# Varying a minibinder against an HAD-IA family hydrolase

The target was an HAD-IA family hydrolase from Actinomycetota.

Target sequence: MAVKAVILDVDGTLMDTNYLHTEAWWRAFEEVGQRAPRAAIHKEVGKGSDLLVPEFVEGEEAQGKVSDLHGEQYMAMQEYGLPLPGAKELVAALVERGYGVWFATSAEPQELEHHMQLLEAEGRIQGVVSSGDVENSKPAPDLFQEALDRAGVAADEAVAVGDSIWDVQAAKAANIRTIGVLSGGAYDEEALKVAGAVAVYDNCAALLESGFPEEE

Starting binder sequence: MTIQEEYNALLRAMKRAIKEKDFSAYKDIARAYVRIFNELEDPEDKIILMRAQEAYRRARKKDRKAKKAQ

Backbone model:
């Protein structure tokens, strides 16, 4: 089937923010007396907070506090999150070529203004599906299924791009083929392919140069 | 109809669906959204339309959840 929609993850795919989220989680965990290696936290970035936090913190009250603290810590650092190589250019090229472009992100709604502004996406992409829009976060298919529904396309008319196994698993659960990128830093090509990615590129610049989605 | 007239009609259709809690046309609305979004030239109109579709989708989801609870 011809591709009509491209569904893009944001953190680690388009925006250089995985390490900011990792540090924000690390700081939030320390405030409640929990310590985990940043590398372990990094591998969980891309999940919704409802799945990430219980890996490190027990108890509903403590989990809620940590999630609030993460939000505060991340927002304080967000200005350092800039587009990854080729990200803005890929979004622009896909829009110019007439694809429906959607973001599917675990990001909270308050984080999106920064991303949309720096990627110059508002008024150009067809929409954003964020953590507040769905019941179940990545790796559940909910974000990707919602994007398909809003775009009015079948799963085989869409392709997803992500940097984590959570993206690949979520898209696969929605029957969408997924391209992996290495720019998020947590996963290598083998890990992304084992999770089900059909191809892997260094970053959005490399993906754009490949002629994606028409020549992938 | 002109693209501007179709745009205004789609905005009204989504608003009416929310008010009346009648989401039976959701597939037709999704199809119209994509076509009209692509044909609009003014980025401000595209932003307005995108936000209206987000509101429509959220209202439909809320309505479906409420009907399941019955």

Every structure and binding outcome described here was predicted by computer rather than measured.

## 1. V34K

Binder V34, on helix 2, rested against target A151. With lysine there, predicted affinity was lower. The binder could not be placed reliably, perhaps because a long, charged side chain suited this small nonpolar contact poorly.

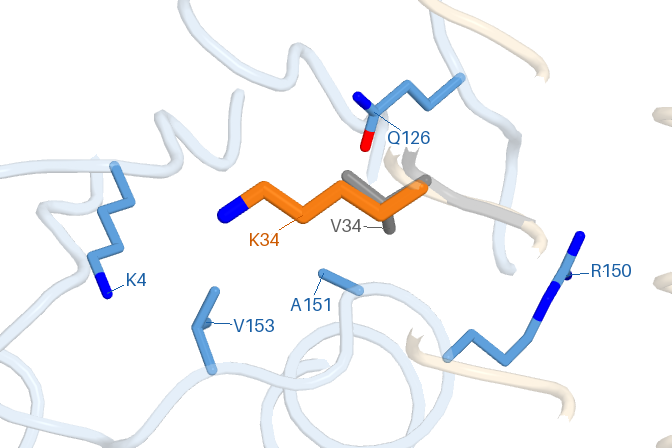
V34K laid onto the earlier pose near target Q126, R150 and A151, with the old side chain gray, the new one orange and target residues blue. Throughout, dashed lines are the polar contacts of just the one model drawn; some don't hold up in repeat predictions, and the text doesn't count them.

## 2. R51L

On helix 3, binder R51 formed a salt bridge with target E122. Substituting leucine was predicted to be damaging. No dependable pose emerged, and the likely cost was the charge pairing, which leucine cannot supply.

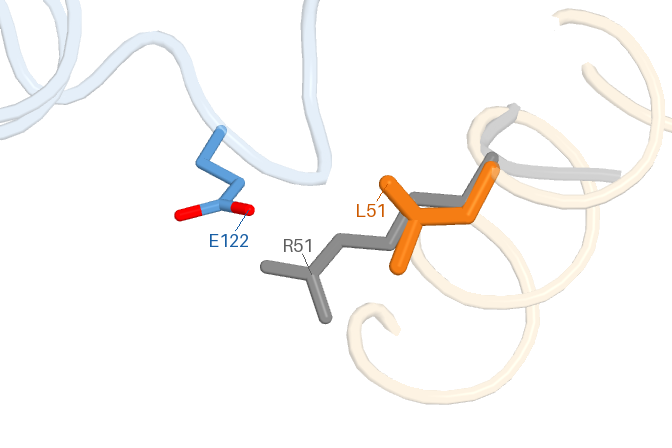
R51L laid onto the earlier pose beside target E122.

## 3. R51E

The same arginine, partner to target E122, became glutamate. This design was inferior to the incumbent by the score. Its placement was uncertain, but the setbacks with both neutral and acidic replacements suggested that the positive charge mattered.

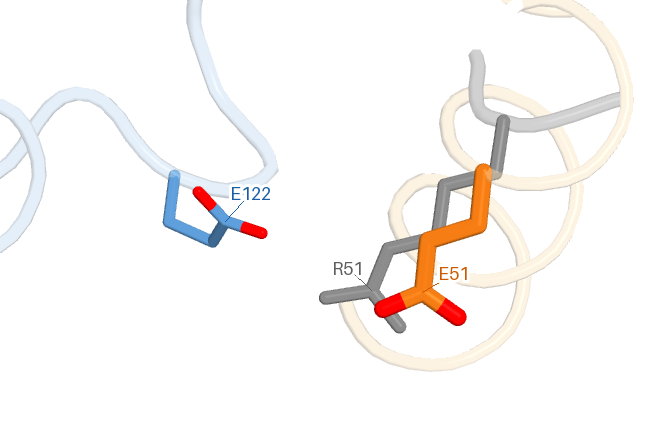
R51E beside target E122.

## 4. A30Q

Binder A30, on helix 2, only grazed target D149 and R150. Glutamine gave higher predicted affinity, and this design became the incumbent. Q30 merely brushed R150 here, leaving the gain unexplained, although later models showed it hydrogen bonding to the nearby target backbone.

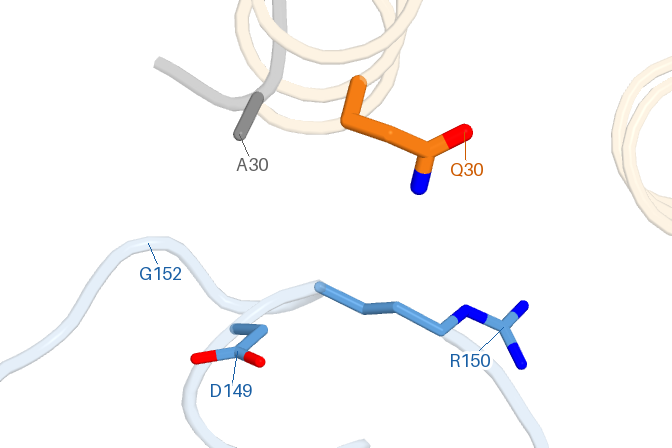
A30Q near target D149, R150 and G152.

## 5. R57Y

Binder R57, on helix 3, made salt bridges with target D133 and E146 but also lay against the positively charged target R150. Predicted affinity was much higher with tyrosine, which joined Q30 in the incumbent.

Y57 packed against R150, and binder K61 gained contact with target D133 and V134. Binder Q53 and E54 lost polar links to R150, and binder F37 lost contact with target G123. Replacing like-charge repulsion with an aromatic face, a good partner for arginine, probably outweighed these losses.

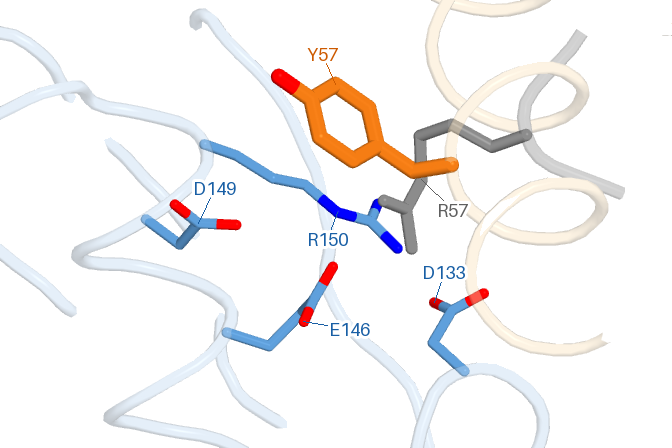
R57Y among target D133, E146 and R150.

## 6. Y33R and K61I

Binder Y33, on helix 2, touched target W102 and hydrogen bonded to the backbone of target Q126, while K61, on helix 3, met target D133 and V134. Changing them to arginine and isoleucine was predicted to be severely damaging. No reliable pose remained. Losing the tyrosine's contacts was a plausible cause, though neither mutation was tested alone.

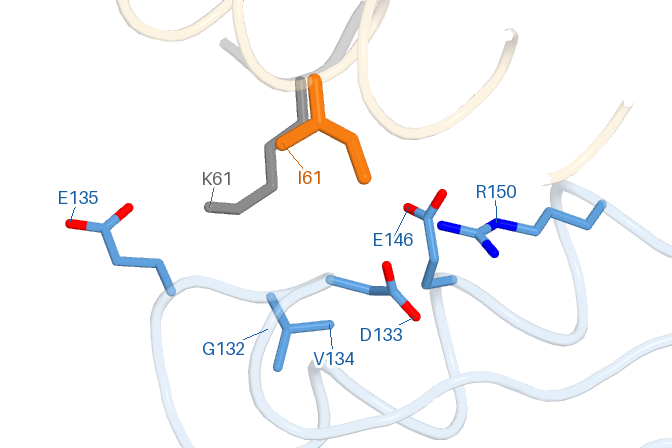
K61I near target D133, V134 and E146.

## 7. E54M

Binder E54, on helix 3, made only glancing contact with target V128. The methionine design was far inferior by the score. M54 found no consistent partner on the target, and the contacts did not explain so large a drop.

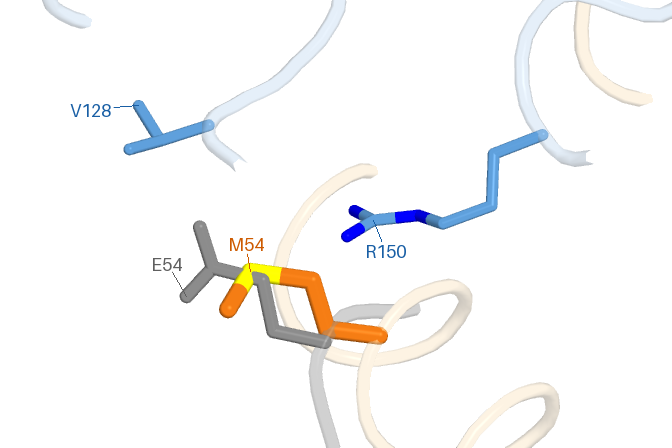
E54M near target V128 and R150.

## 8. F37W and M50Y

Binder F37, on helix 2, lay across target R124, I125 and Q126, and M50, on helix 3, touched target Q126 and G127. Enlarging them to tryptophan and tyrosine lowered predicted affinity. Both kept their partners, with W37 also reaching target G123 and Y50 adding target M116 and E122. One or both rings may have been too bulky to sit comfortably.

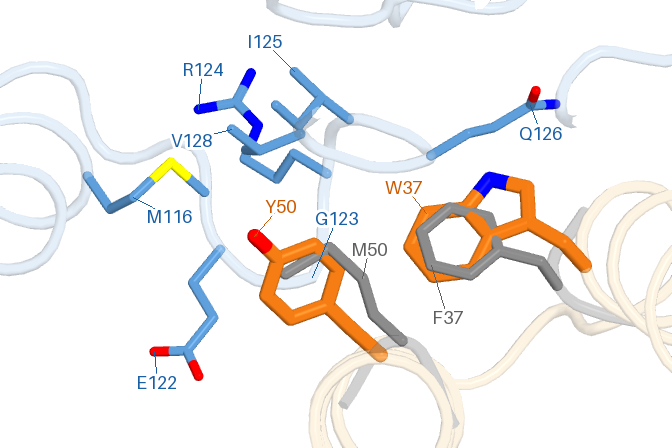
F37W and M50Y near target M116 and the stretch from E122 to Q126.

## 9. Q30E and Y57K

In the incumbent, Q30 hydrogen bonded to the backbone of target D149, and both Q30 and Y57 leaned on target R150. With glutamate and lysine in their places, predicted affinity was much lower. The pose was unresolved. Lysine may have restored the repulsion with R150, while glutamate cannot donate a hydrogen bond as glutamine does.

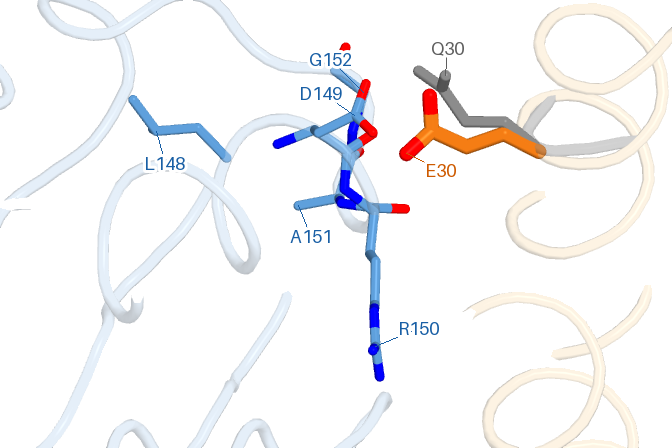
Q30E laid onto the earlier pose near target D149, R150 and A151.

## 10. F37Y and E54D

Binder F37, against target R124 through Q126, gained a hydroxyl, and binder E54, skimming target V128, was shortened to aspartate. The pair was predicted to be damaging. Yet Y37 hydrogen bonded to the target backbone at G123, R124 and I125, and D54 formed a salt bridge with target R150. These bonds may not have repaid the cost of stripping water from polar groups.

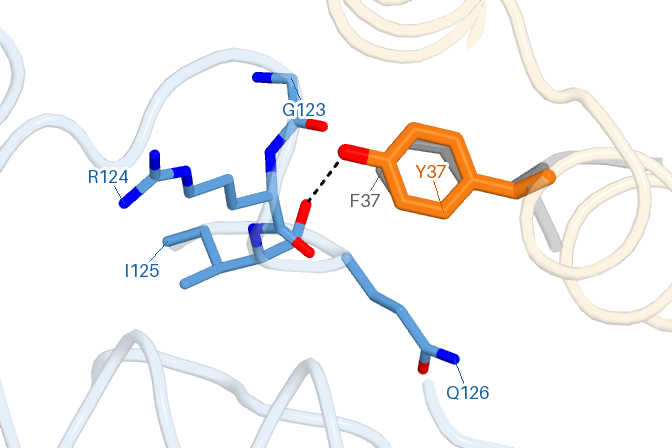
F37Y against target G123, R124, I125 and Q126.

## 11. K61V

Binder K61 sat against target D133 and V134. Valine was predicted to be tolerated, with essentially no change, and the incumbent kept its lysine. V61 lightly touched target D133 and E146, while binder M50 gained contact with target I125. The lysine's contacts apparently contributed little.

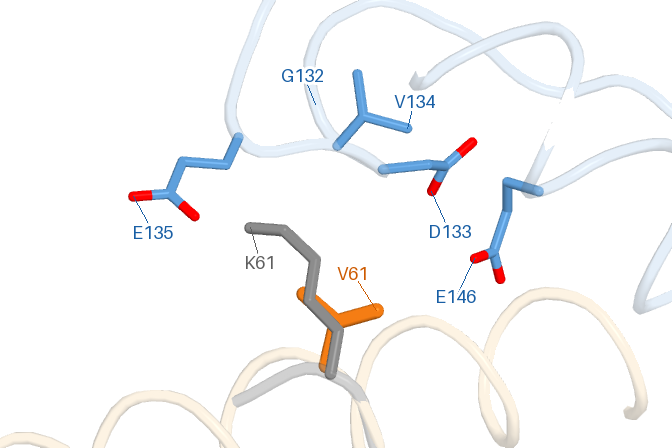
K61V near target D133, V134 and E146.

## 12. E54Y

Tyrosine replaced binder E54, which had scarcely reached target V128. Predicted affinity was far lower. Y54 packed against and hydrogen bonded to target D133, and binder Q53 and Y57 gained hydrogen bonds to target R150 and E146, respectively, while binder K61 lost its packing. Together with E54M, this suggested that negative charge mattered here, perhaps by offsetting nearby R150.

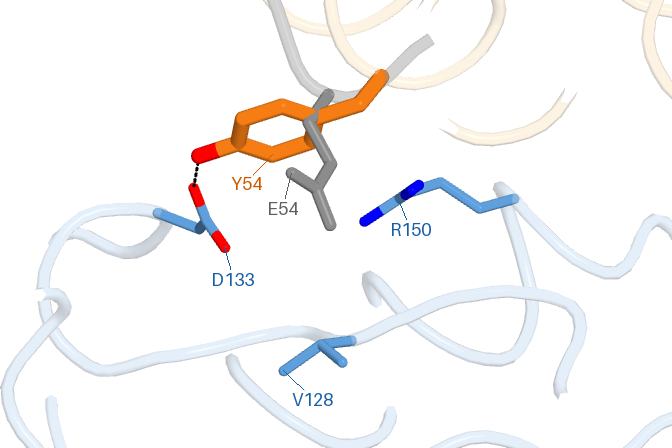
E54Y near target V128, D133 and R150.

## 13. P43I and R60F

On helix 3, binder P43 and R60 made marginal contact with target G123 and D149, respectively. Changing them to isoleucine and phenylalanine was predicted to be advantageous, and both entered the incumbent.

I43 packed against G123, whereas F60 had no lasting target contact. Binder Y33 and F37 gained packing on target Q126 and G123, binder Q30 bonded to the backbone of target R150, and binder K61 lost its packing. A closer fit around G123 may have helped, but the two mutations' effects could not be separated.

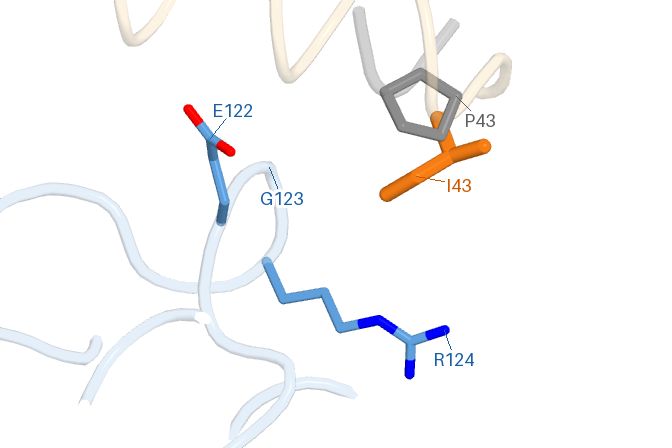
P43I beside target E122, G123 and R124.

## 14. Q30F and R51E

Binder Q30, bonded to the backbone of target R150, became phenylalanine, and R51, paired with target E122, became glutamate. By the score, the result was far inferior to the incumbent. F30 hardly touched R150, E51 held no stable target contact, and binder M50 slipped off E122. Charge reversal at 51 had already hurt alone, so it probably contributed.

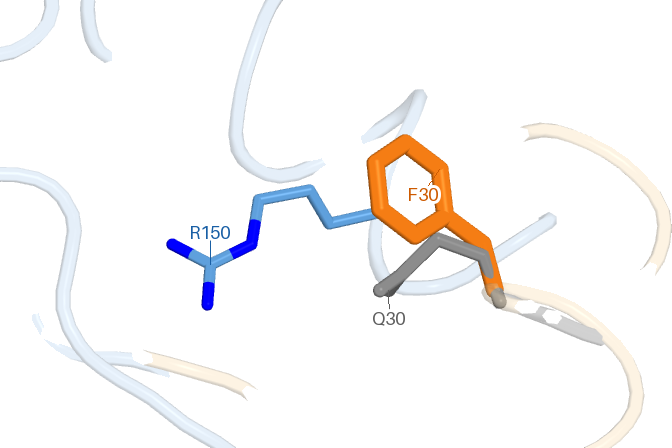
Q30F beside target R150.

## 15. K46L

Binder K46, on helix 3, lay against target G123. Leucine brought lower predicted affinity. It kept that contact, but binder Q30 lost its backbone hydrogen bond and Y33 its packing on target Q126, hinting at a subtle shift in how the binder sat.

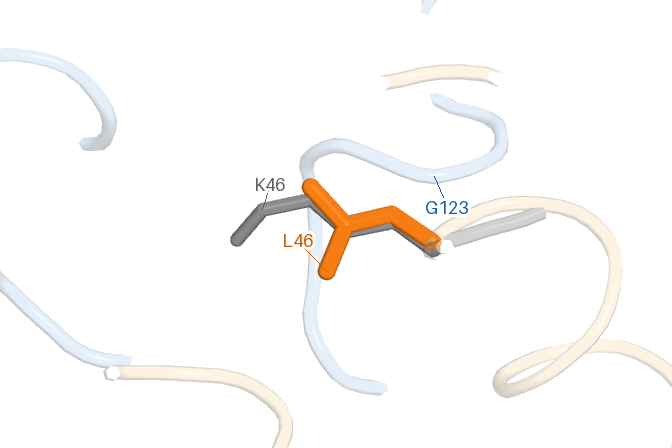
K46L against target G123.

## 16. Q30V and R58A

Binder Q30 hydrogen bonded to the backbone of target R150, and R58, on helix 3, formed a salt bridge with target D133. Valine and alanine in their places were predicted to be highly damaging. The model gave no trustworthy pose. Neither new side chain could make the original polar interaction, so either loss might have been responsible.

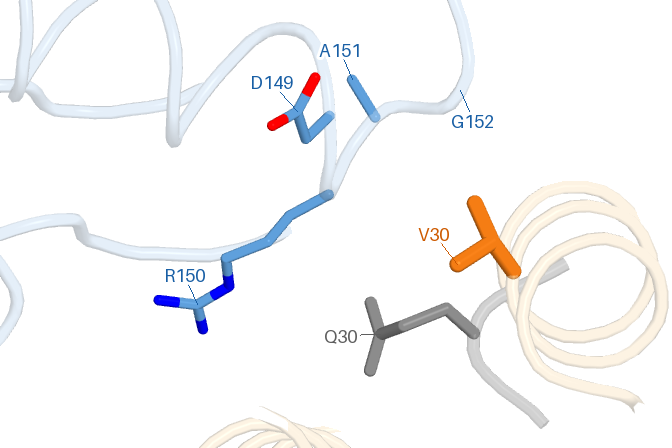
Q30V near target D149, R150 and A151.

## The best design overall

Design 13, carrying A30Q, P43I, R57Y and R60F, had much higher predicted affinity than the start and a confidently modelled interface.

Final sequence: MTIQEEYNALLRAMKRAIKEKDFSAYKDIQRAYVRIFNELEDIEDKIILMRAQEAYYRAFKKDRKAKKAQ

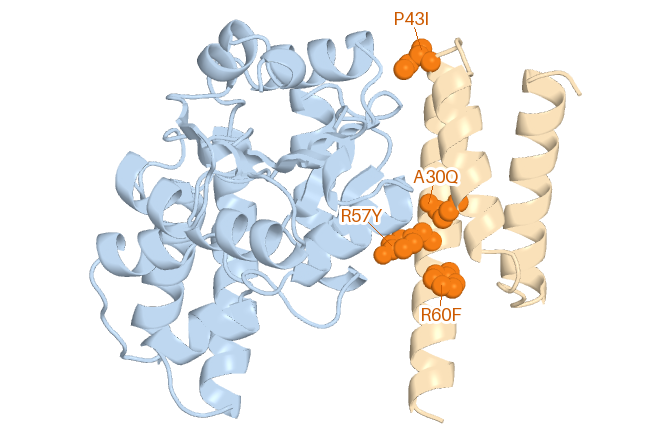
The final complex, with the target pale blue, the binder pale orange and side chains that differ from the start as orange spheres.

## What this target wants

Along the target's E122 to G127 stretch, the predictions favored nonpolar packing from binder Y33, F37, I43, I47 and M50, with Y33 and N38 hydrogen bonding to target Q126. They also preferred lysine to leucine at binder position 46, and a positive R51 opposite target E122.

Around target R150 and A151, they favored a binder with a neutral amide at 30, a small hydrophobic residue at 34, glutamate at 54 and tyrosine at 57. Binder R58 paired with target D133, while position 61 appeared more forgiving.

The predictions argued against positive charge at 34 or 57, removing the charge at 51 or 54, and enlarging 37 and 50 together. Extra contacts alone did not ensure higher predicted affinity.